# Designing a minibinder against a Chlorobiaceae DUF4180 protein

A phenylalanine on one of the target's helices meets two alanines and an isoleucine of the starting binder, a miniprotein of 92 residues. The target is a DUF4180 domain-containing protein from Chlorobiaceae. Nothing here rests on binding measurements; every structure and outcome is a computed prediction.

Target sequence: MGIQYTLKIDGDILFVTASGSDESPSDVEEYTSALLKICLENGVRRALCDETAVTTSLNTLDTYEIGMFLSKTIPTWLKIAIVFDPDTSFDLRFFESLVVNRGQQIKIFADTGSAMTWLLD

Starting binder: SKPLTEDSFVIITPLFRYAVEVIRGDPNVDKSLAEELARVVAEMAIGKIDADEAEKKLSRIVEKFSRESKNPETVKAMGKAKEKILEAFRNN

That phenylalanine is the target's F94. Binder helix 2 lies across it and target F90 and T60, while helix 1 runs past target N101, Y64 and L61. Each step mutates the best design so far, and only improvements are carried forward.

## Step 1: R39F

Binder R39, on helix 2, rests against target T60. What happens with an aromatic ring in its place?

Result: Predicted binding is much weaker, and the binder has no reliable placement. A rigid ring may fit poorly where a flexible, polar side chain lay.

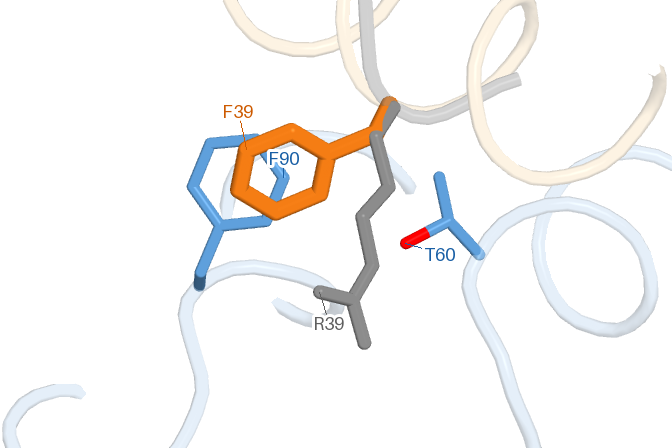
R39F beside target T60 and F90, with the old side chain gray, the new one orange and target residues blue. Here and below, any dashes link polar atoms that lie close in one sampled model; some don't hold up in repeat predictions, and the text doesn't count them.

## Step 2: I46F and K48E

Binder I46, on helix 2, touches target F90, R93 and F94, and the loop residue K48 touches F90. How does enlarging one and reversing the other's charge play out?

Result: The pair is predicted to be strongly deleterious, leaving no dependable model of the complex. Crowding by the ring is plausible, but either mutation could be responsible.

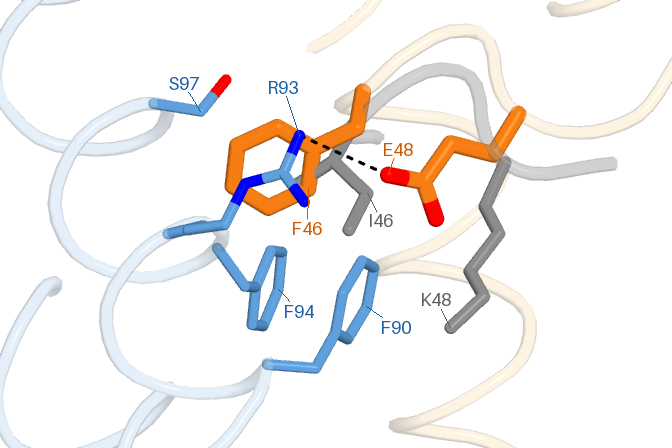
I46F and K48E with target F90, R93, F94 and S97.

## Step 3: P14D

Binder P14 sits in helix 1, without lasting contact with the target. Does an aspartate here matter?

Result: Predicted binding is stronger, and P14D is kept. D14 also lacks a lasting contact. Binder R39 gains a hydrogen bond to target T60, while binder E6 loses its backbone hydrogen bond with N101 and K48 leaves F90. Proline disrupts helical hydrogen bonding, so removing it may steady helix 1.

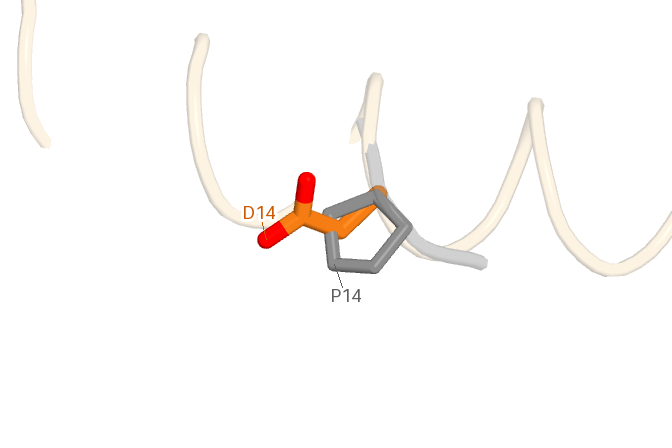
P14D, with no target residue near enough to draw.

## Step 4: F9R

On helix 1, binder F9 lies against target S97, L98 and N101. What does arginine do there?

Result: F9R is predicted to be highly deleterious. Of the three partners, R9 retains only N101, although binder K48 regains target F90. A charged side chain probably cannot replace the ring's hydrophobic cover of L98.

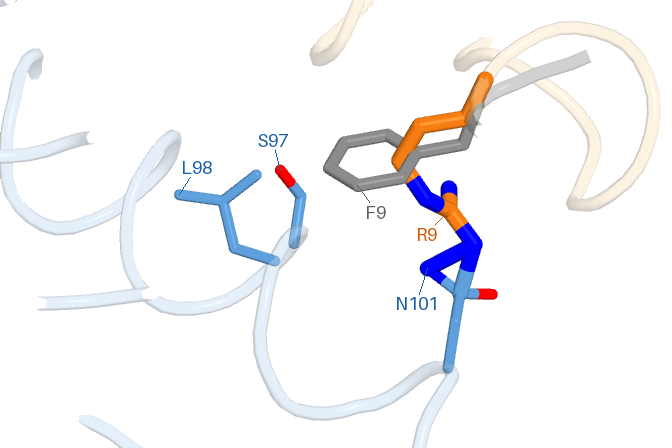
F9R with target S97, L98 and N101.

## Step 5: A42L

Binder A42, on helix 2, meets the rings of target F90 and F94. How does a larger hydrophobic residue fare?

Result: Predicted binding is far weaker. L42 touches target T60, D91 and F94 but not F90, which also loses binder R39 and E43. Despite new contacts from helix 1, the bulk seems to unseat helix 2.

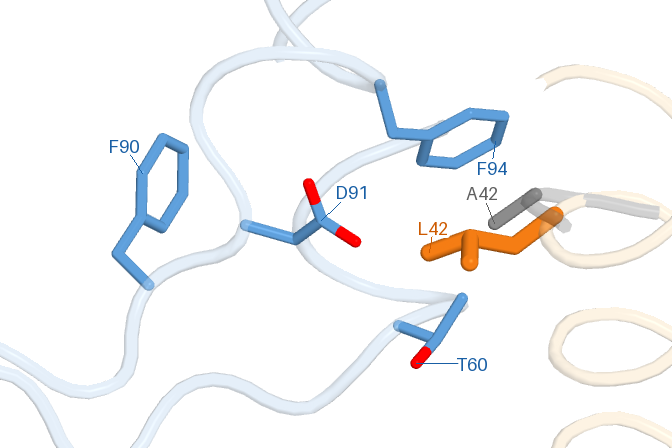
A42L among target T60, F90, D91 and F94.

## Step 6: A38Y

A turn earlier, binder A38 contacts target T60 and L61. What follows if it becomes tyrosine?

Result: The mutation is predicted to be strongly deleterious, and no trustworthy bound arrangement emerges. The space around the alanine's methyl group is probably too small for a ring.

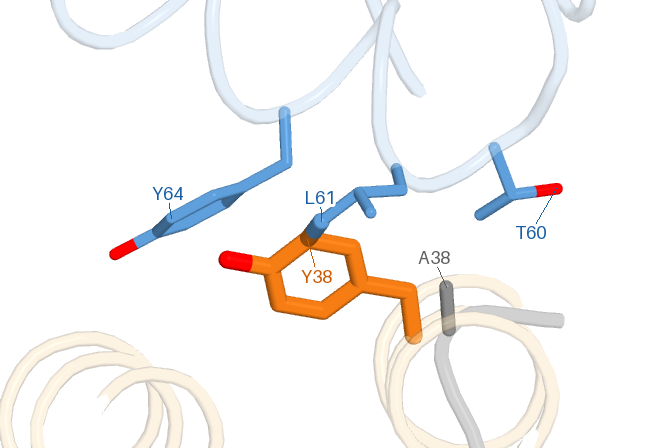
A38Y with target T60, L61 and Y64.

## Step 7: E35D

Binder E35, on helix 2, hydrogen-bonds to target N59 and T60 and to the backbone of T60 and L61. What does the same charge do on a shorter side chain?

Result: Predicted binding is weaker. D35 keeps only the bond to N59, and binder R39 loses T60. Glutamate's extra methylene group apparently supplies the reach for this network.

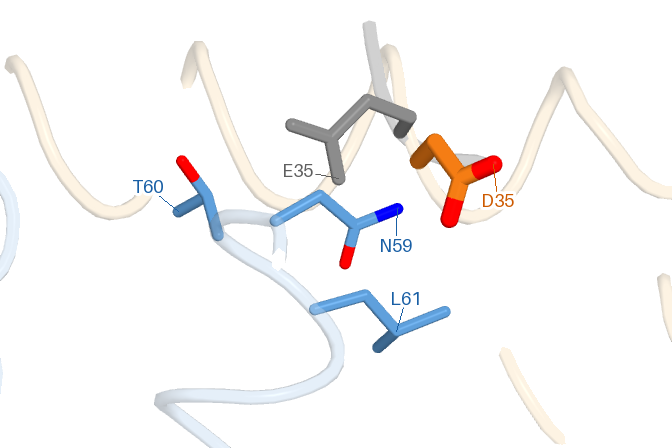
E35D with target N59, T60 and L61.

## Step 8: A42Q

Glutamine puts a neutral polar group where binder A42 touches target F90 and F94. How does the design respond?

Result: A42Q is predicted to be deleterious. Q42 contacts target T60 and F94, and helix 1 gains contacts, but binder R39 loses T60 and F90. Size is again the likely problem, perhaps eased by a slimmer side chain than leucine's.

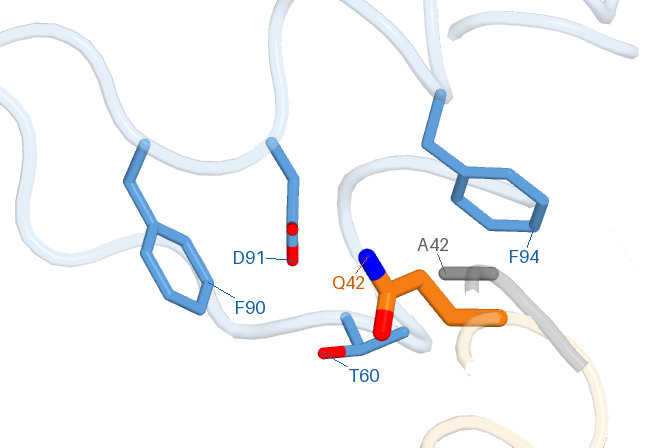
A42Q among target T60, F90, D91 and F94.

## Step 9: A42E

What if binder A42, against the same two target rings, becomes a negatively charged glutamate?

Result: Predicted binding is much weaker. E42 hydrogen-bonds to target T60 and touches F94, but sits against the acidic D91, and binder R39 again loses its contacts. Charge repulsion probably adds to the cost of size.

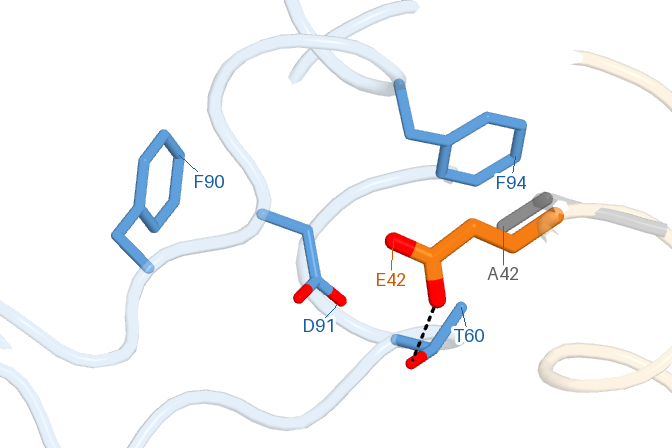
A42E among target T60, F90, D91 and F94.

## Step 10: E6I

Binder E6, early in helix 1, now only grazes target N101. Does a hydrophobic isoleucine change anything?

Result: The mutation is predicted to be neutral and is not kept. I6 is just as marginal, suggesting that this side chain contributes little.

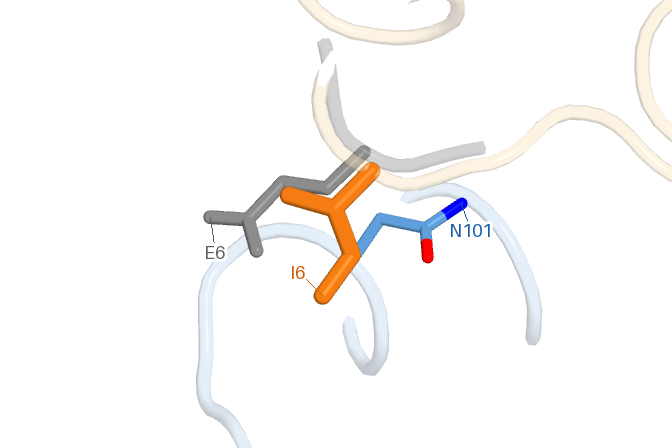
E6I near target N101.

## Step 11: E6A and V20D

Binder E6 brushes target N101, while V20, further along helix 1, rests on target L61. What comes of trimming the first and making the second acidic?

Result: Together they make predicted binding far weaker. A6 still brushes N101, while D20 loses L61 and sits near the like-charged target E65. That points to V20D as the likelier cause, though it is not tested alone.

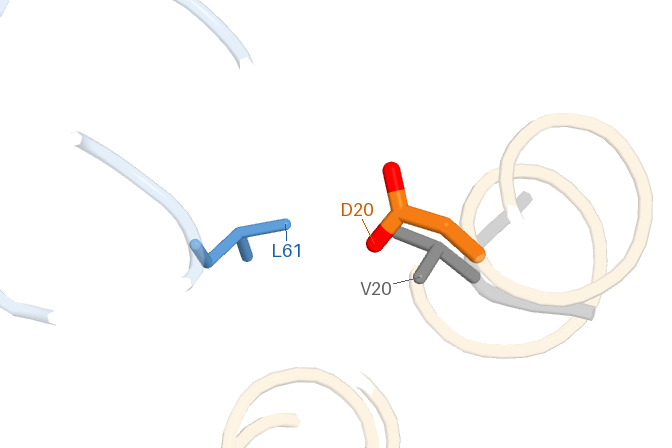
V20D beside target L61.

## Step 12: A38L

Binder A38 lies against target T60 and L61. How does leucine, nonpolar and smaller than tyrosine, suit this spot?

Result: A38L is predicted to be highly deleterious, and the binder cannot be placed with confidence. As with tyrosine, lack of room is the likely reason.

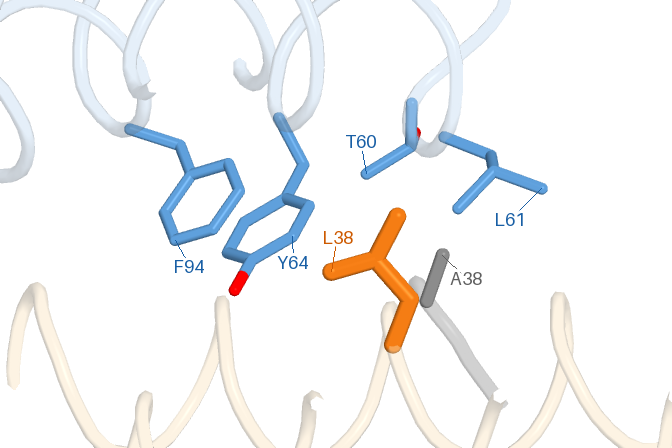
A38L with target T60, L61, Y64 and F94.

## Step 13: R39D

In the best design so far, binder R39 hydrogen-bonds to target T60 and leans on both T60 and F90. What does aspartate do here?

Result: Predicted binding is much weaker, with no reliable bound structure. Like phenylalanine, aspartate lacks arginine's reach and hydrogen-bond donors, which may explain both outcomes.

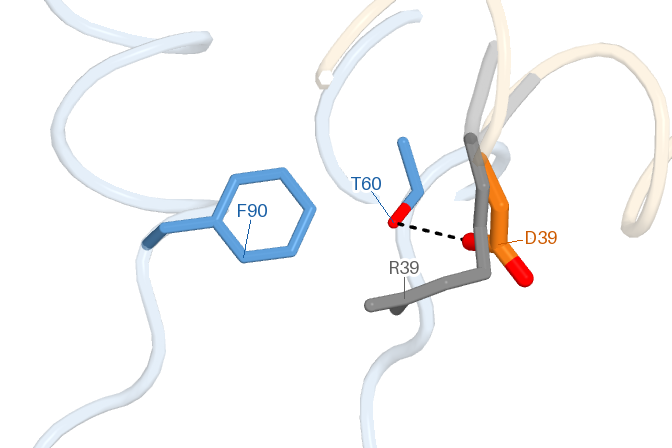
R39D with target T60 and F90.

## Step 14: R24H

Binder R24, on helix 1, forms a salt bridge with target E65. What is the effect of a shorter, mostly uncharged histidine?

Result: Predicted binding is about the same, so R24 stays. H24 loses the bridge and only skims target L61, and binder R39 leaves F90. The bridge may be worth little, as is common when water competes for charges.

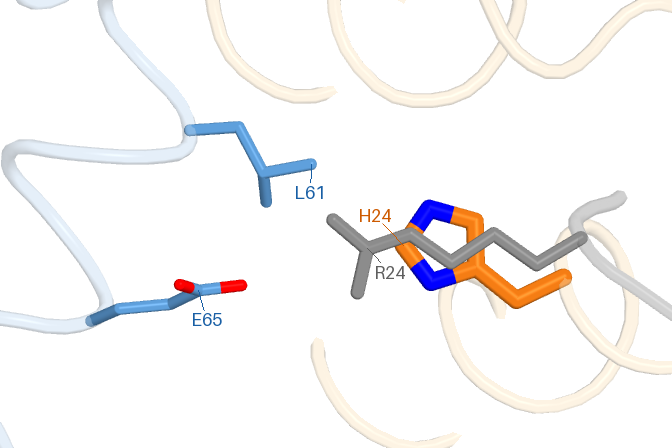
R24H with target L61 and E65.

## Step 15: A34L

Binder A34, on helix 2, scarcely reaches target L61. What does a longer leucine bring?

Result: A34L is predicted to be neutral and is not retained. L34 settles against L61, but binder V20 loses its contact there, so one hydrophobic contact may simply replace another.

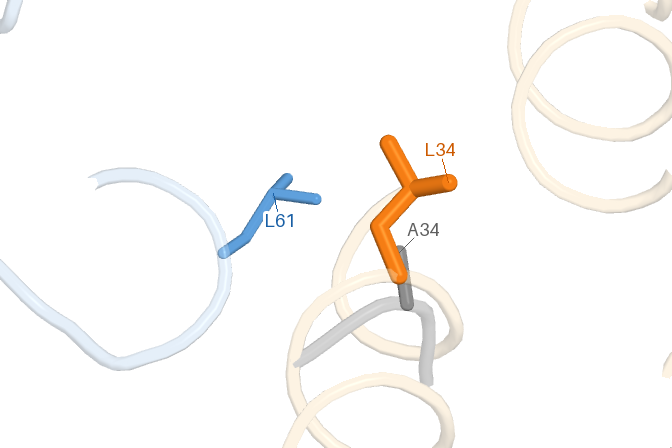
A34L beside target L61.

## Step 16: V10I and I46L

Binder V10, on helix 1, has no persistent target contact, while I46 touches target F90, R93 and F94. How do two conservative mutations fare together?

Result: The pair is predicted to be beneficial, and both are carried forward. I10 lightly touches target N101 and R102, L46 keeps the same partners, and binder F9 gains F94. The hydrophobic fit may be closer, but neither mutation can be credited alone.

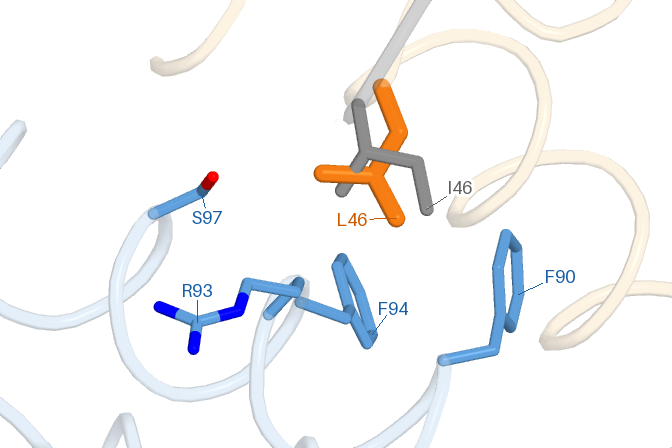
I46L with target F90, R93, F94 and S97.

## Step 17: F16L

Binder F16, on helix 1, contacts target L61 and Y64. What happens when its ring gives way to leucine?

Result: Predicted binding is stronger, and F16L is kept. L16 touches only Y64, but binder T13 and R17 gain backbone hydrogen bonds with that tyrosine, and T13 reaches target L98. The smaller side chain probably lets helix 1 sit closer.

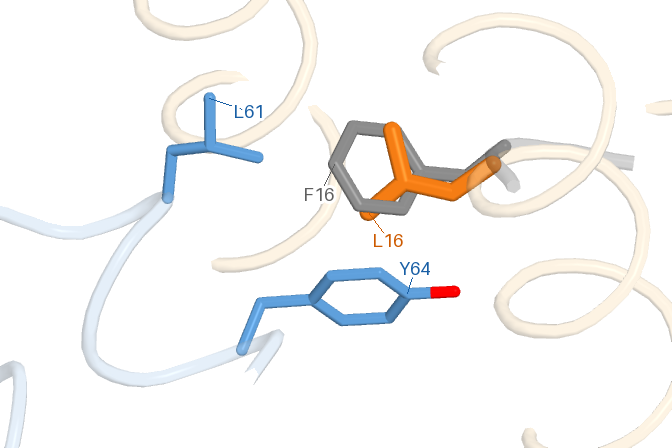
F16L with target L61 and Y64.

## Step 18: R24Q

Binder R24 still pairs with target E65. What does an uncharged glutamine change?

Result: R24Q is predicted to be neutral, and arginine remains. Q24 gives up the salt bridge and just grazes target L61. As with histidine, the bridge appears dispensable.

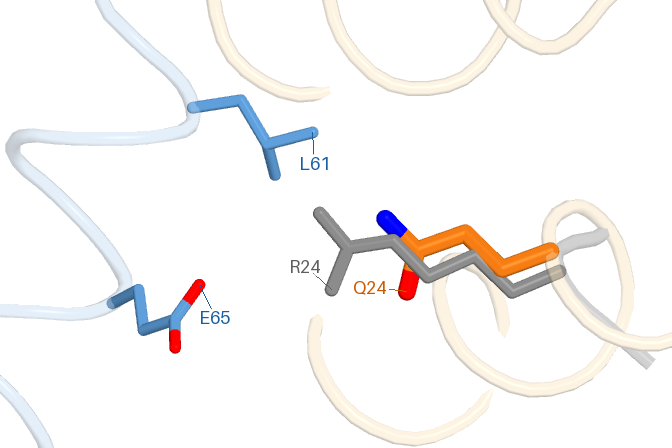
R24Q with target L61 and E65.

## The final design: V10I, P14D, F16L and I46L

The best design overall comes from step 17. Its predicted binding is far stronger than the starting binder's, and its interface is modelled with confidence.

Final binder: SKPLTEDSFIIITDLLRYAVEVIRGDPNVDKSLAEELARVVAEMALGKIDADEAEKKLSRIVEKFSRESKNPETVKAMGKAKEKILEAFRNN

In this model, target R102 forms a salt bridge with binder D14, a hydrogen bond with T13 and a backbone hydrogen bond with I10. The bridge is not seen when D14 first appears, so it does not readily explain that earlier gain.

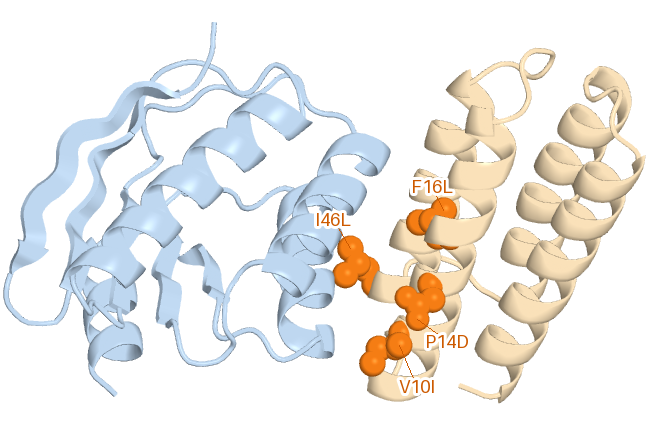
The final complex, with the target pale blue, the binder pale orange and side chains that differ from the start as orange spheres.

## What this target wants from a binder

On binder helix 2, the predictions favor alanines at 38 and 42, close against target T60, L61, F90 and F94. Beside them they favor long polar side chains: glutamate at 35 to reach target N59 through L61, and arginine at 39 to bond with T60. Leucine at 46 covers target F90, R93 and F94, though its predicted benefit is seen only together with V10I.

On helix 1, they favor phenylalanine at 9 against target L98, leucine over phenylalanine at 16 beside Y64, aspartate over proline at 14, and probably a hydrophobic residue at 20. Binder positions 6, 24 and 34 tolerate the single mutations tried.

The predictions argue against extra bulk at 38 or 42, a shorter acid at 35, phenylalanine or aspartate at 39, and arginine at 9. Acidic side chains close to target D91, and probably E65, are also disfavored.